User: The target is an HNH domain-containing protein from bacteria, a member of a family best known for DNA-cutting enzymes. The binder is an 85-residue minibinder.

Target sequence: MSWAAWLRWVAEGARCPYCGLDGQPLENWRQMETEHIIPSKSWDLLNLTVACHVCNQAKRDWNPATRRRGYDPTTDMPAPPDEVTRQRLIDVTRQYVKQRLDTGLYTAEIHARMMAEGRAWQKC

Starting binder sequence: MSEKEFDEILGSLDISERSKKKIKKEYKGLIEALEFLGPDKISEETLLDYYAKQVGFDKEVDEEDLEDFKKVVKKVKKELRKESQ

In silico complex, binder last:
């Protein structure tokens, strides 16, 4: 499933779906991680995308289907999303992540990490 | 495509033993992705890019390794197209 998720992501433009960071440069590609849209640990392709490290950290276990952290299999969505639902959950997640990044907390952390490591993470 | 068929493809190509070993490790992921997505939906360029960037990160993939992988991709896509017709 890892190949399928990454190849689909490349075919979709190889950009972080949450912040738009271009993954085609190798330096940026190395910041990309497999992302579970619903934090259920499902490896179904429709529950997978690829996102940059910063957006993945801003999201972590936030569940776009319930709009709260975590996944409770007894009360939360029991099946992987279909294509339309997947895109809606991605769009919801994008807004959530943007709000967290715009509050400055993750931007300040990114900046401090960049200064310490000498890397450019400006687009996340 | 079965693992036996994939091994036959690797054995039929003029590629290094190093490449055969590296590429064989990727059999399941590569074939499952191409069968799921469709062999014509993902370009050779995209597959080479993924191999160089994701598979090669810790395994030191050089230009010769990429040329060997390219031969495998062409043959695999051709065989998968036959299976879908």
């Amino acid at each position: 499933m890892s190949w399928a998720a990454w190849l689909r992501w490349v075919a979709e433009g190889a950009r972080c779906p949450y912040c738009g960071l271009d993954g085609q440069p190798l330096e940026n590609w190395r910041q990309m991680e497999t992302e579970h849209i619903i934090p259920s640990k499902s490896w179904d392709l429709l529950n997978l995308t690829v996102a940059c490290h910063v957006c993945n950290q801003a999201k972590r276990d936030w569940n776009p289907a319930t709009r709260r952290r975590g996944y409770d299999p007894t009360t939360d969505m029991p099946a992987p999303p279909d294509e339309v639902t997947r895109q809606r959950l991605i769009d919801v997640t994008r807004q959530y992540v943007k709000q967290r990044l715009d509050t400055g907390l993750y931007t300040a952390e990114i900046h401090a990490r960049m200064m310490a490591e000498g890397r450019a993470w400006q687009k996340c | 495509m079965s693992e036996k068929e994939f091994d036959e493809i690797l054995g039929s190509l003029d590629i290094s033993e190093r490449s055969k070993k590296k590429i064989k490790k990727e059999y399941k992921g590569l074939i499952e992705a191409l069968e799921f997505l469709g062999p014509d939906k993902i370009s050779e360029e995209t597959l080479l890019d993924y191999y160089a960037k994701q598979v090669g990160f810790d395994k030191e993939v050089d230009e010769e390794d990429l040329e060997d992988f390219k031969k495998v991709v062409k043959k695999v896509k051709k065989e998968l197209r036959k299976e879908s017709q």

What does the site look like?

Model: It is greasy and rich in tryptophan. One target helix offers Trp3, Ala4, Trp6, Leu7, Arg8, Val10 and Ala11, and another offers Leu26, Trp29 and Arg30. Loops add Met1, Gly23, Gln24, Pro25 and Leu45. The binder covers this mostly with its second and third helices. Every structure and every effect discussed here comes from a prediction model, and none has been tested in the lab.

User: Binder Tyr50, on helix 3, sits against target Trp3, Trp6, Leu7 and Trp29. So if I introduce Y50L, does binding go down?

Model: Yes, it is predicted to drop sharply, and the model no longer finds a dependable placement for the binder. Leucine is greasy but has no aromatic ring, which probably matters among three tryptophans. The reference keeps Tyr50.

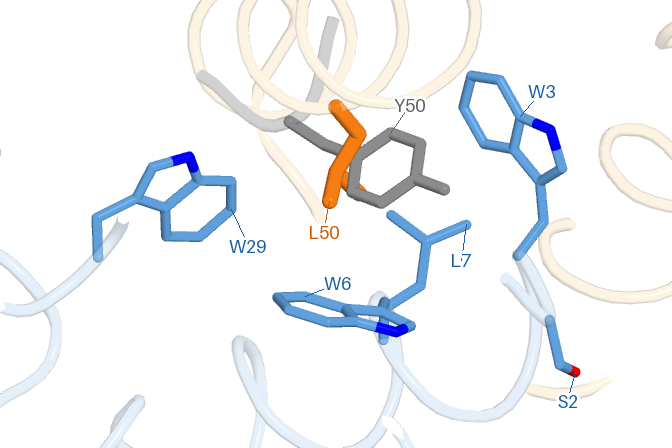
Y50L in close-up, with the old side chain gray, the new one orange and target residues including Trp3, Trp6, Leu7 and Trp29 blue. Each close-up shows one of several predicted models, with close polar atoms joined by dashes; the discussion ignores those that don't recur across predictions.

User: Next, two helix 3 mutations together, T46I and Q54F. Binder Thr46 rests on target Val10, while Gln54 lies on Trp6 and hydrogen-bonds to Trp29. Is this design likely to make the binder stickier toward the target?

Model: No, likely far less sticky, again without a trustworthy pose. Phenylalanine cannot replace glutamine's side-chain hydrogen bond, which may be part of the cause, but the two mutations are not separated. The reference is unchanged.

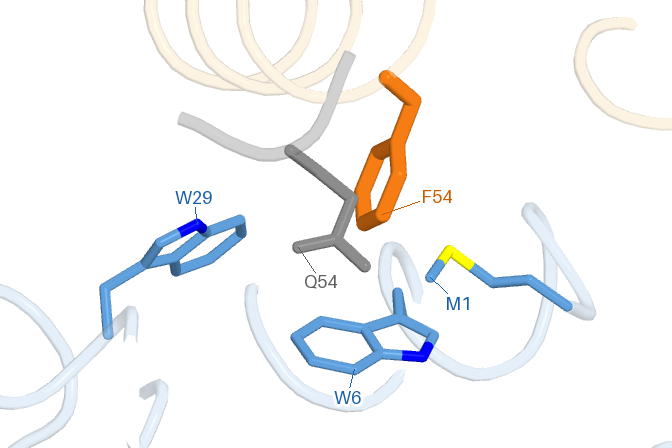
Q54F in close-up, with target Met1, Trp6 and Trp29.

User: How would you describe the impact of G29E, P39V, Y50M and Q54N on binding? Binder Gly29 only grazes target Trp3, Pro39 has no steady contact, and Tyr50 and Gln54 sit among the tryptophans as before.

Model: Negative, most likely, and strongly so, with no reliable interface predicted. Methionine, like leucine, removes the ring at position 50, a plausible contributor. With four mutations at once, blame can't be assigned, and the reference stands.

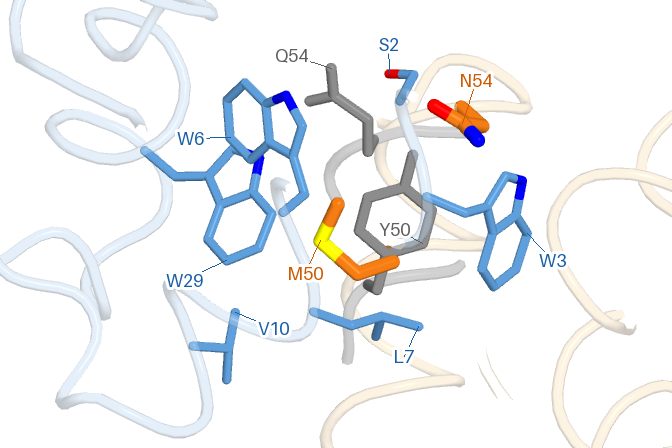
Y50M and Q54N laid onto the reference's pose, near target Trp3, Trp6, Leu7 and Trp29.

User: Binder Leu37, on helix 2, lightly touches target Ala4, Leu7, Arg8 and Leu45, and Val55, on helix 3, rests on Trp3. So if I introduce L37R and V55R, does binding go down?

Model: Yes, a steep predicted drop, and the binder's position becomes uncertain. Both mutations put a positive charge where a greasy side chain was, and Arg37 would also be near the target's own positive Arg8. That is a likely reason, though either mutation could dominate. Neither is kept.

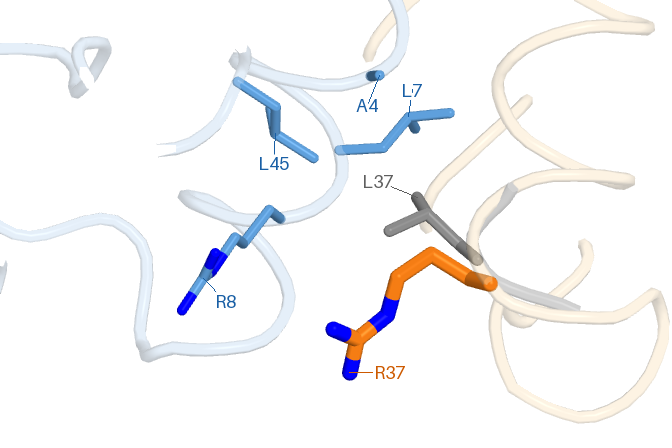
L37R laid onto the reference's pose, near target Ala4, Leu7, Arg8 and Leu45.

User: Now L30M, A33R, T46H and K53R. Binder Leu30 packs against target Trp3, Ala33 against Trp3 and Ala4, and Thr46 against Val10. Lys53 hydrogen-bonds to the backbone of Gln24 and lies on Leu26 and Trp29. Is this design likely to make the binder stickier toward the target?

Model: No, likely much less sticky, with no pose the model trusts. A33R swaps a very small side chain for a long, charged one against Trp3 and Ala4, so crowding is a fair suspicion, but the group hides each mutation's share. The reference still has all four original residues.

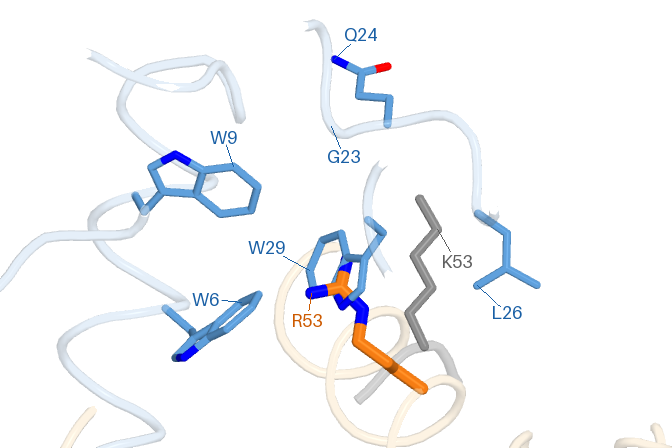
K53R laid onto the reference's pose, near target Gln24, Leu26 and Trp29.

User: How would you describe the impact of F36L and K53R on binding? Binder Phe36, on helix 2, packs on target Leu45, and Lys53 has the contacts just described.

Model: Positive, most likely. Leu36 still covers Leu45. Arg53 keeps the hydrogen bond to the backbone of Gln24 and the packing on Trp29, but loses Leu26. Arginine preserves the positive charge and can still hydrogen-bond, which may be why the swap is tolerated; the contacts don't show where the gain comes from. Both mutations enter the reference.

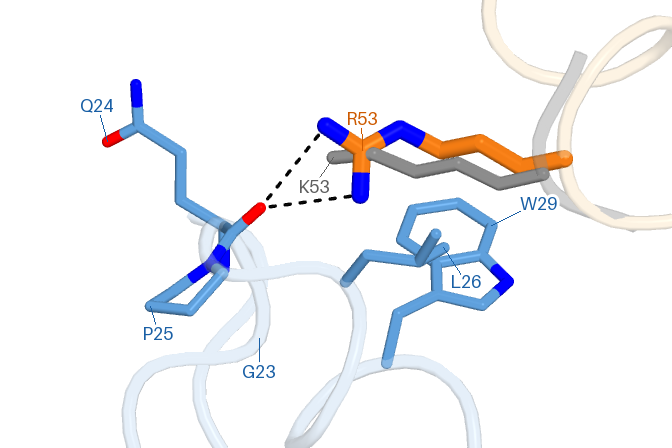
K53R in close-up, with target Gly23, Gln24, Leu26 and Trp29.

User: Starting from that reference, so if I introduce E5L, Y50M, R53K and Q54F, does binding go down? Binder Glu5 has no steady contact. Tyr50 and Gln54 hold their tryptophan contacts, and Arg53 holds Gln24 and Trp29.

Model: Yes, far down by prediction, and the pose is lost. The mutations at 50 and 54 again remove a ring and a hydrogen-bonding side chain, which could explain it, but nothing here isolates them. The reference keeps Leu36 and Arg53.

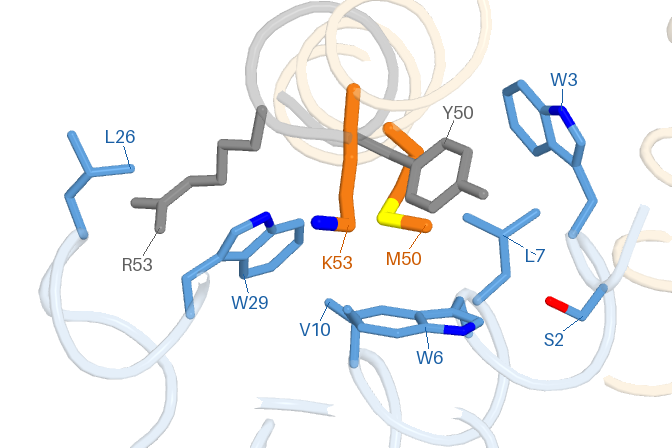
Y50M and R53K in close-up, with target Trp3, Trp6, Leu7 and Trp29.

User: Is Y50F alone likely to make the binder stickier toward the target? Binder Tyr50 still touches target Trp3, Trp6, Leu7 and Trp29.

Model: Yes, likely stickier. Phe50 keeps all four contacts and adds Met1, although binder Leu47 gives up its contact with Trp3. The ring stays and only a polar hydroxyl goes, which probably suits such greasy surroundings. Phe50 joins the reference.

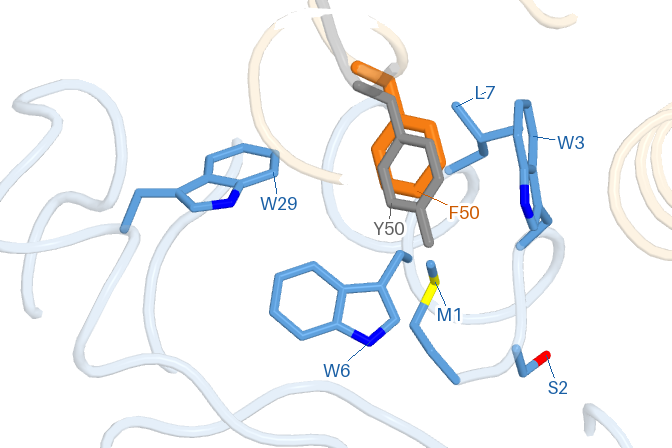
Y50F in close-up, with target Met1, Trp3, Trp6, Leu7 and Trp29.

User: How would you describe the impact of L30D and Q54K on binding? Binder Leu30 packs on target Trp3. Gln54 now touches Met1 as well as Trp6, and hydrogen-bonds to Trp29.

Model: Negative, most likely, by a wide margin, and no firm pose remains. L30D puts a negative charge where a greasy residue met a tryptophan, a likely problem, though Q54K may add its own. The reference does not change.

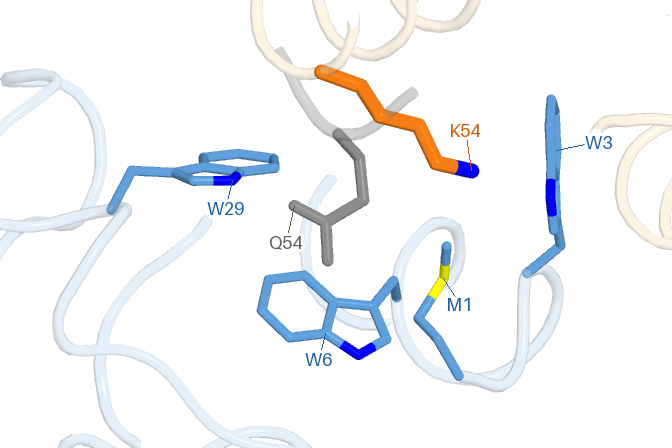
Q54K laid onto the reference's pose, near target Met1, Trp6 and Trp29.

User: So if I introduce L37Q by itself, does binding go down? Binder Leu37 makes only light contact with target Ala4, Leu7, Arg8 and Leu45.

Model: Yes, it is predicted to fall a long way, even though the contacts can still be modelled. Gln37 grazes Ala4, Leu7 and Arg8 but not Leu45, and binder Thr46 loses Val10. A polar side chain probably fits poorly in this greasy patch. Leu37 stays.

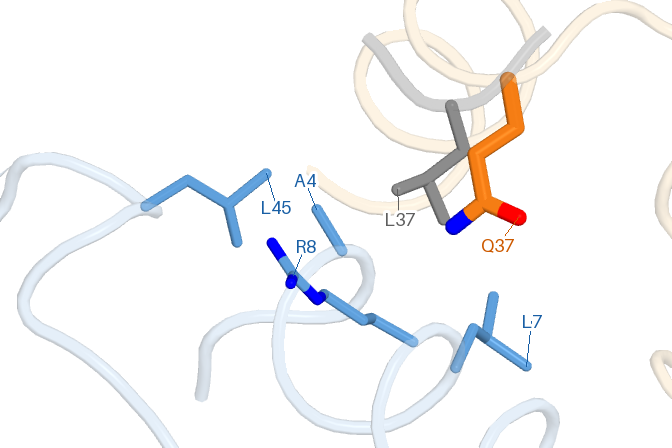
L37Q in close-up, with target Ala4, Leu7, Arg8 and Leu45.

User: Is the pair E35R and Q54F likely to make the binder stickier toward the target? Binder Glu35, on helix 2, has no steady contact, while Gln54 touches target Met1 and Trp6 and hydrogen-bonds to Trp29.

Model: No, likely far less sticky, with no dependable pose. Losing glutamine's hydrogen bond is again a possible reason, but E35R also reverses a charge, so the cause stays open. The reference keeps both residues.

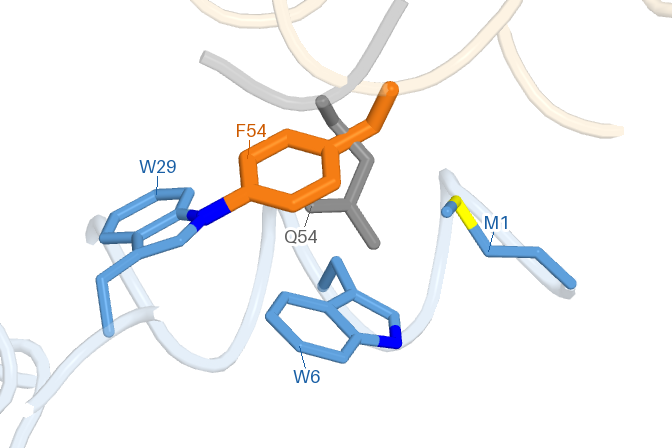
Q54F in close-up, with target Met1, Trp6 and Trp29.

User: How would you describe the impact of L37Q combined with L47I on binding? Binder Leu37 has its light contacts, and Leu47, on helix 3, packs on target Leu7.

Model: Negative, most likely, and heavily. Yet Gln37 now hydrogen-bonds to the backbone of Ala4 and packs on Leu45, while Ile47 still covers Leu7. These contacts don't explain the fall. L37Q already does badly alone, so Ile47's share is unknown. The reference holds.

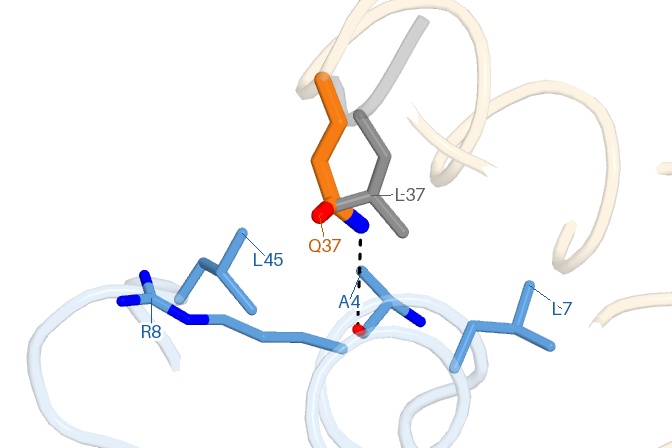
L37Q in close-up, from the design that also carries L47I, with target Ala4, Leu7, Arg8 and Leu45.

User: So if I introduce A33I and L47A, does binding go down? Binder Ala33 packs on target Trp3 and Ala4, and Leu47 on Leu7.

Model: Yes, a severe predicted drop, with the placement lost. One side chain grows and the other shrinks, so crowding at 33, a gap at 47, or both could be responsible. Neither mutation is carried forward.

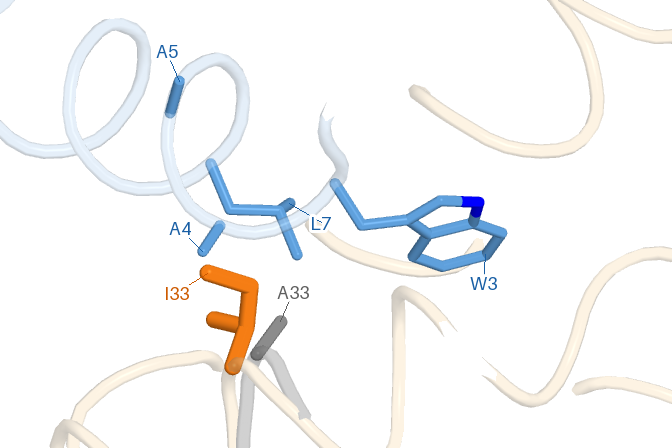
A33I laid onto the reference's pose, near target Trp3, Ala4 and Leu7.

User: Is the combination of F50M and R53K likely to make the binder stickier toward the target? Binder Phe50 touches target Met1, Trp3, Trp6, Leu7 and Trp29. Arg53 hydrogen-bonds to the backbone of Gln24 and packs on Trp29.

Model: No, likely much less sticky, and the model commits to no pose. The lost ring at 50 is the likelier culprit, since lysine at 53 supported a modelled interface in the starting design. That remains an inference, and the reference stays put.

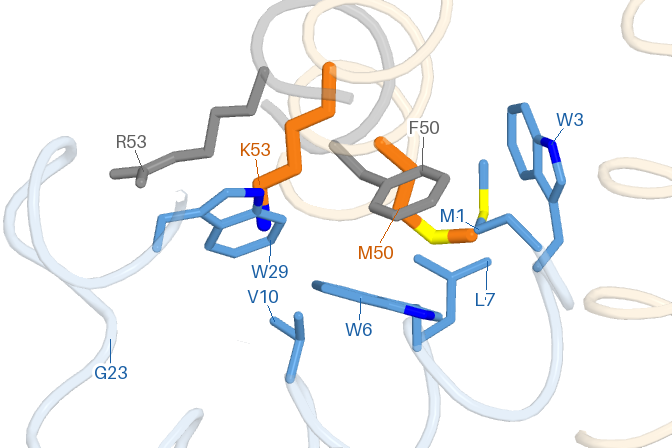
F50M and R53K laid onto the reference's pose, near target Met1, Trp3, Trp6 and Trp29.

User: How would you describe the impact of E26K, I42M, R53M and F57L on binding? Binder Glu26 packs on and hydrogen-bonds to target Trp3, Ile42 sits on Leu7, Arg53 holds Gln24 and Trp29, and Phe57 lies on Arg30.

Model: Negative, most likely, and by a large amount, with no credible interface left. R53M removes a charged side chain that hydrogen-bonds to the target, one plausible loss among four inseparable changes. All four are dropped.

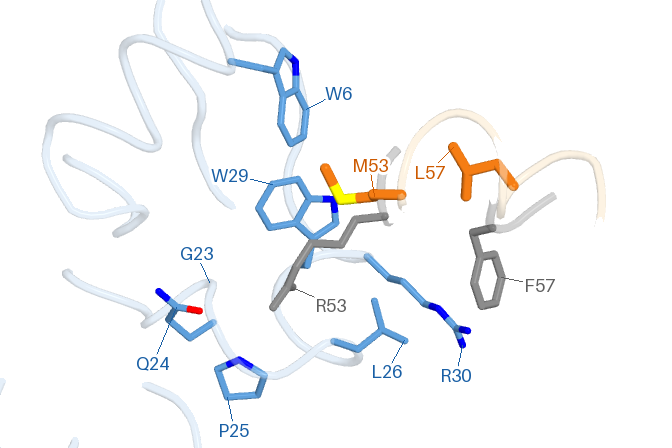
R53M and F57L laid onto the reference's pose, near target Gln24, Trp29 and Arg30.

User: So if I introduce G29A and F50M, does binding go down? Binder Gly29 barely meets target Trp3, and Phe50 has its five contacts.

Model: Yes, steeply, by prediction, and the pose dissolves. The missing ring at position 50 again fits the result, although G29A can't be cleared. The reference keeps Gly29 and Phe50.

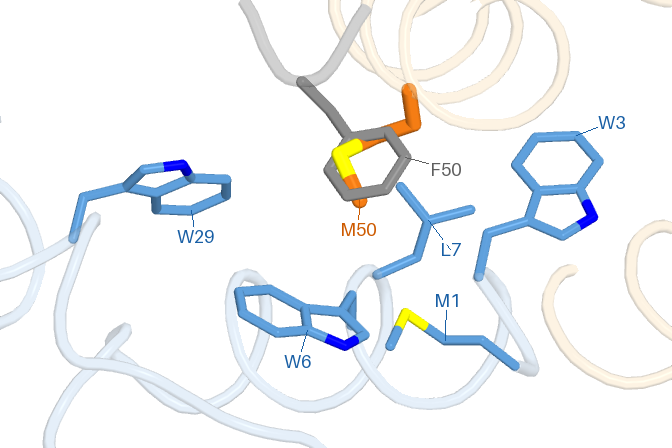
F50M in close-up, with target Met1, Trp3, Trp6, Leu7 and Trp29.

User: Is the set I42V, L48V, F57E and E67K likely to make the binder stickier toward the target? Binder Ile42 packs on target Leu7 and Phe57 on Arg30, while Leu48 and Glu67 have no steady contact.

Model: Yes, likely stickier. Val42 still covers Leu7, Glu57 no longer holds Arg30, and Val48 and Lys67 touch nothing steadily. The contacts don't account for the gain, and no single mutation can be credited. All four enter the reference.

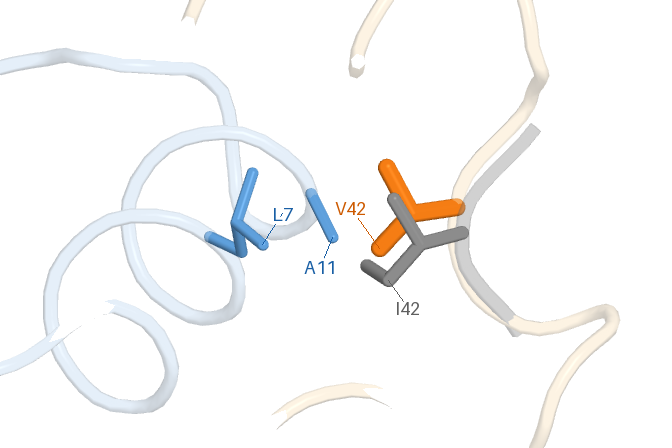
I42V in close-up, with target Leu7 and Ala11.

User: How would you describe the impact of E26H and K41F on binding? Binder Glu26 packs on and hydrogen-bonds to target Trp3, and Lys41, in a loop, just brushes Ala11.

Model: Positive, most likely. His26 loses the hydrogen bond but still packs on Trp3, and Phe41 now packs on Arg8 and Ala11. Elsewhere, binder Leu36 packs on Leu45, Leu37 on Ala4, and Arg53 gains a hydrogen bond to the backbone of Gly23, while Val42 lets go of Leu7. K41F probably helps by trading a positive charge near Arg8 for a greasy ring, but the pair isn't separated. Both are kept.

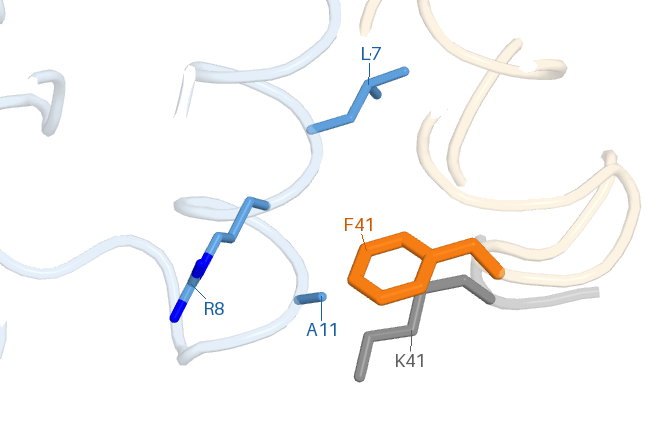
K41F in close-up, with target Leu7, Arg8 and Ala11.

User: Which design is the overall best, and what does this target want from a binder?

Model: The best is the reference as it now stands, with E26H, F36L, K41F, I42V, L48V, Y50F, K53R, F57E and E67K. It is predicted to bind far better than the start.

Final binder sequence: MSEKEFDEILGSLDISERSKKKIKKHYKGLIEALELLGPDFVSEETLVDFYARQVGEDKEVDEEDLKDFKKVVKKVKKELRKESQ

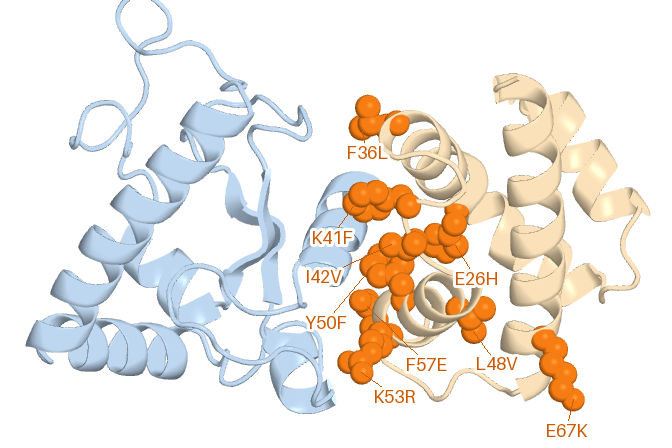
The whole final complex, with the target pale blue, the binder pale orange and the side chains that differ from the start as orange spheres.

The predictions favor an aromatic residue at binder position 50, the center of the interface, where it meets Met1, Trp3, Trp6, Leu7 and Trp29. Phenylalanine beats tyrosine there, leucine fails alone, and methionine fails in every combination tried. Position 37 wants to stay greasy: glutamine fails even alone, and arginine fails alongside V55R.

Other lessons are less certain because mutations came together. Leucine at 30 and small alanine at 33 look worth keeping against Trp3 and Ala4, as does leucine at 47 against Leu7. Leucine serves well at 36 over Leu45. Glutamine at 54 looks hard to replace, since phenylalanine, asparagine and lysine all appear only in failing designs. Arginine at 53 suits the backbone of Gly23 and Gln24 beside Trp29. At the edge, phenylalanine at 41 and histidine at 26 arrive together in a better design, so their shares are unknown.

What to avoid, on these predictions, is losing the ring at 50 or putting polar or charged groups into the greasy patch around 37, with a similar but less certain warning for 30 and 33.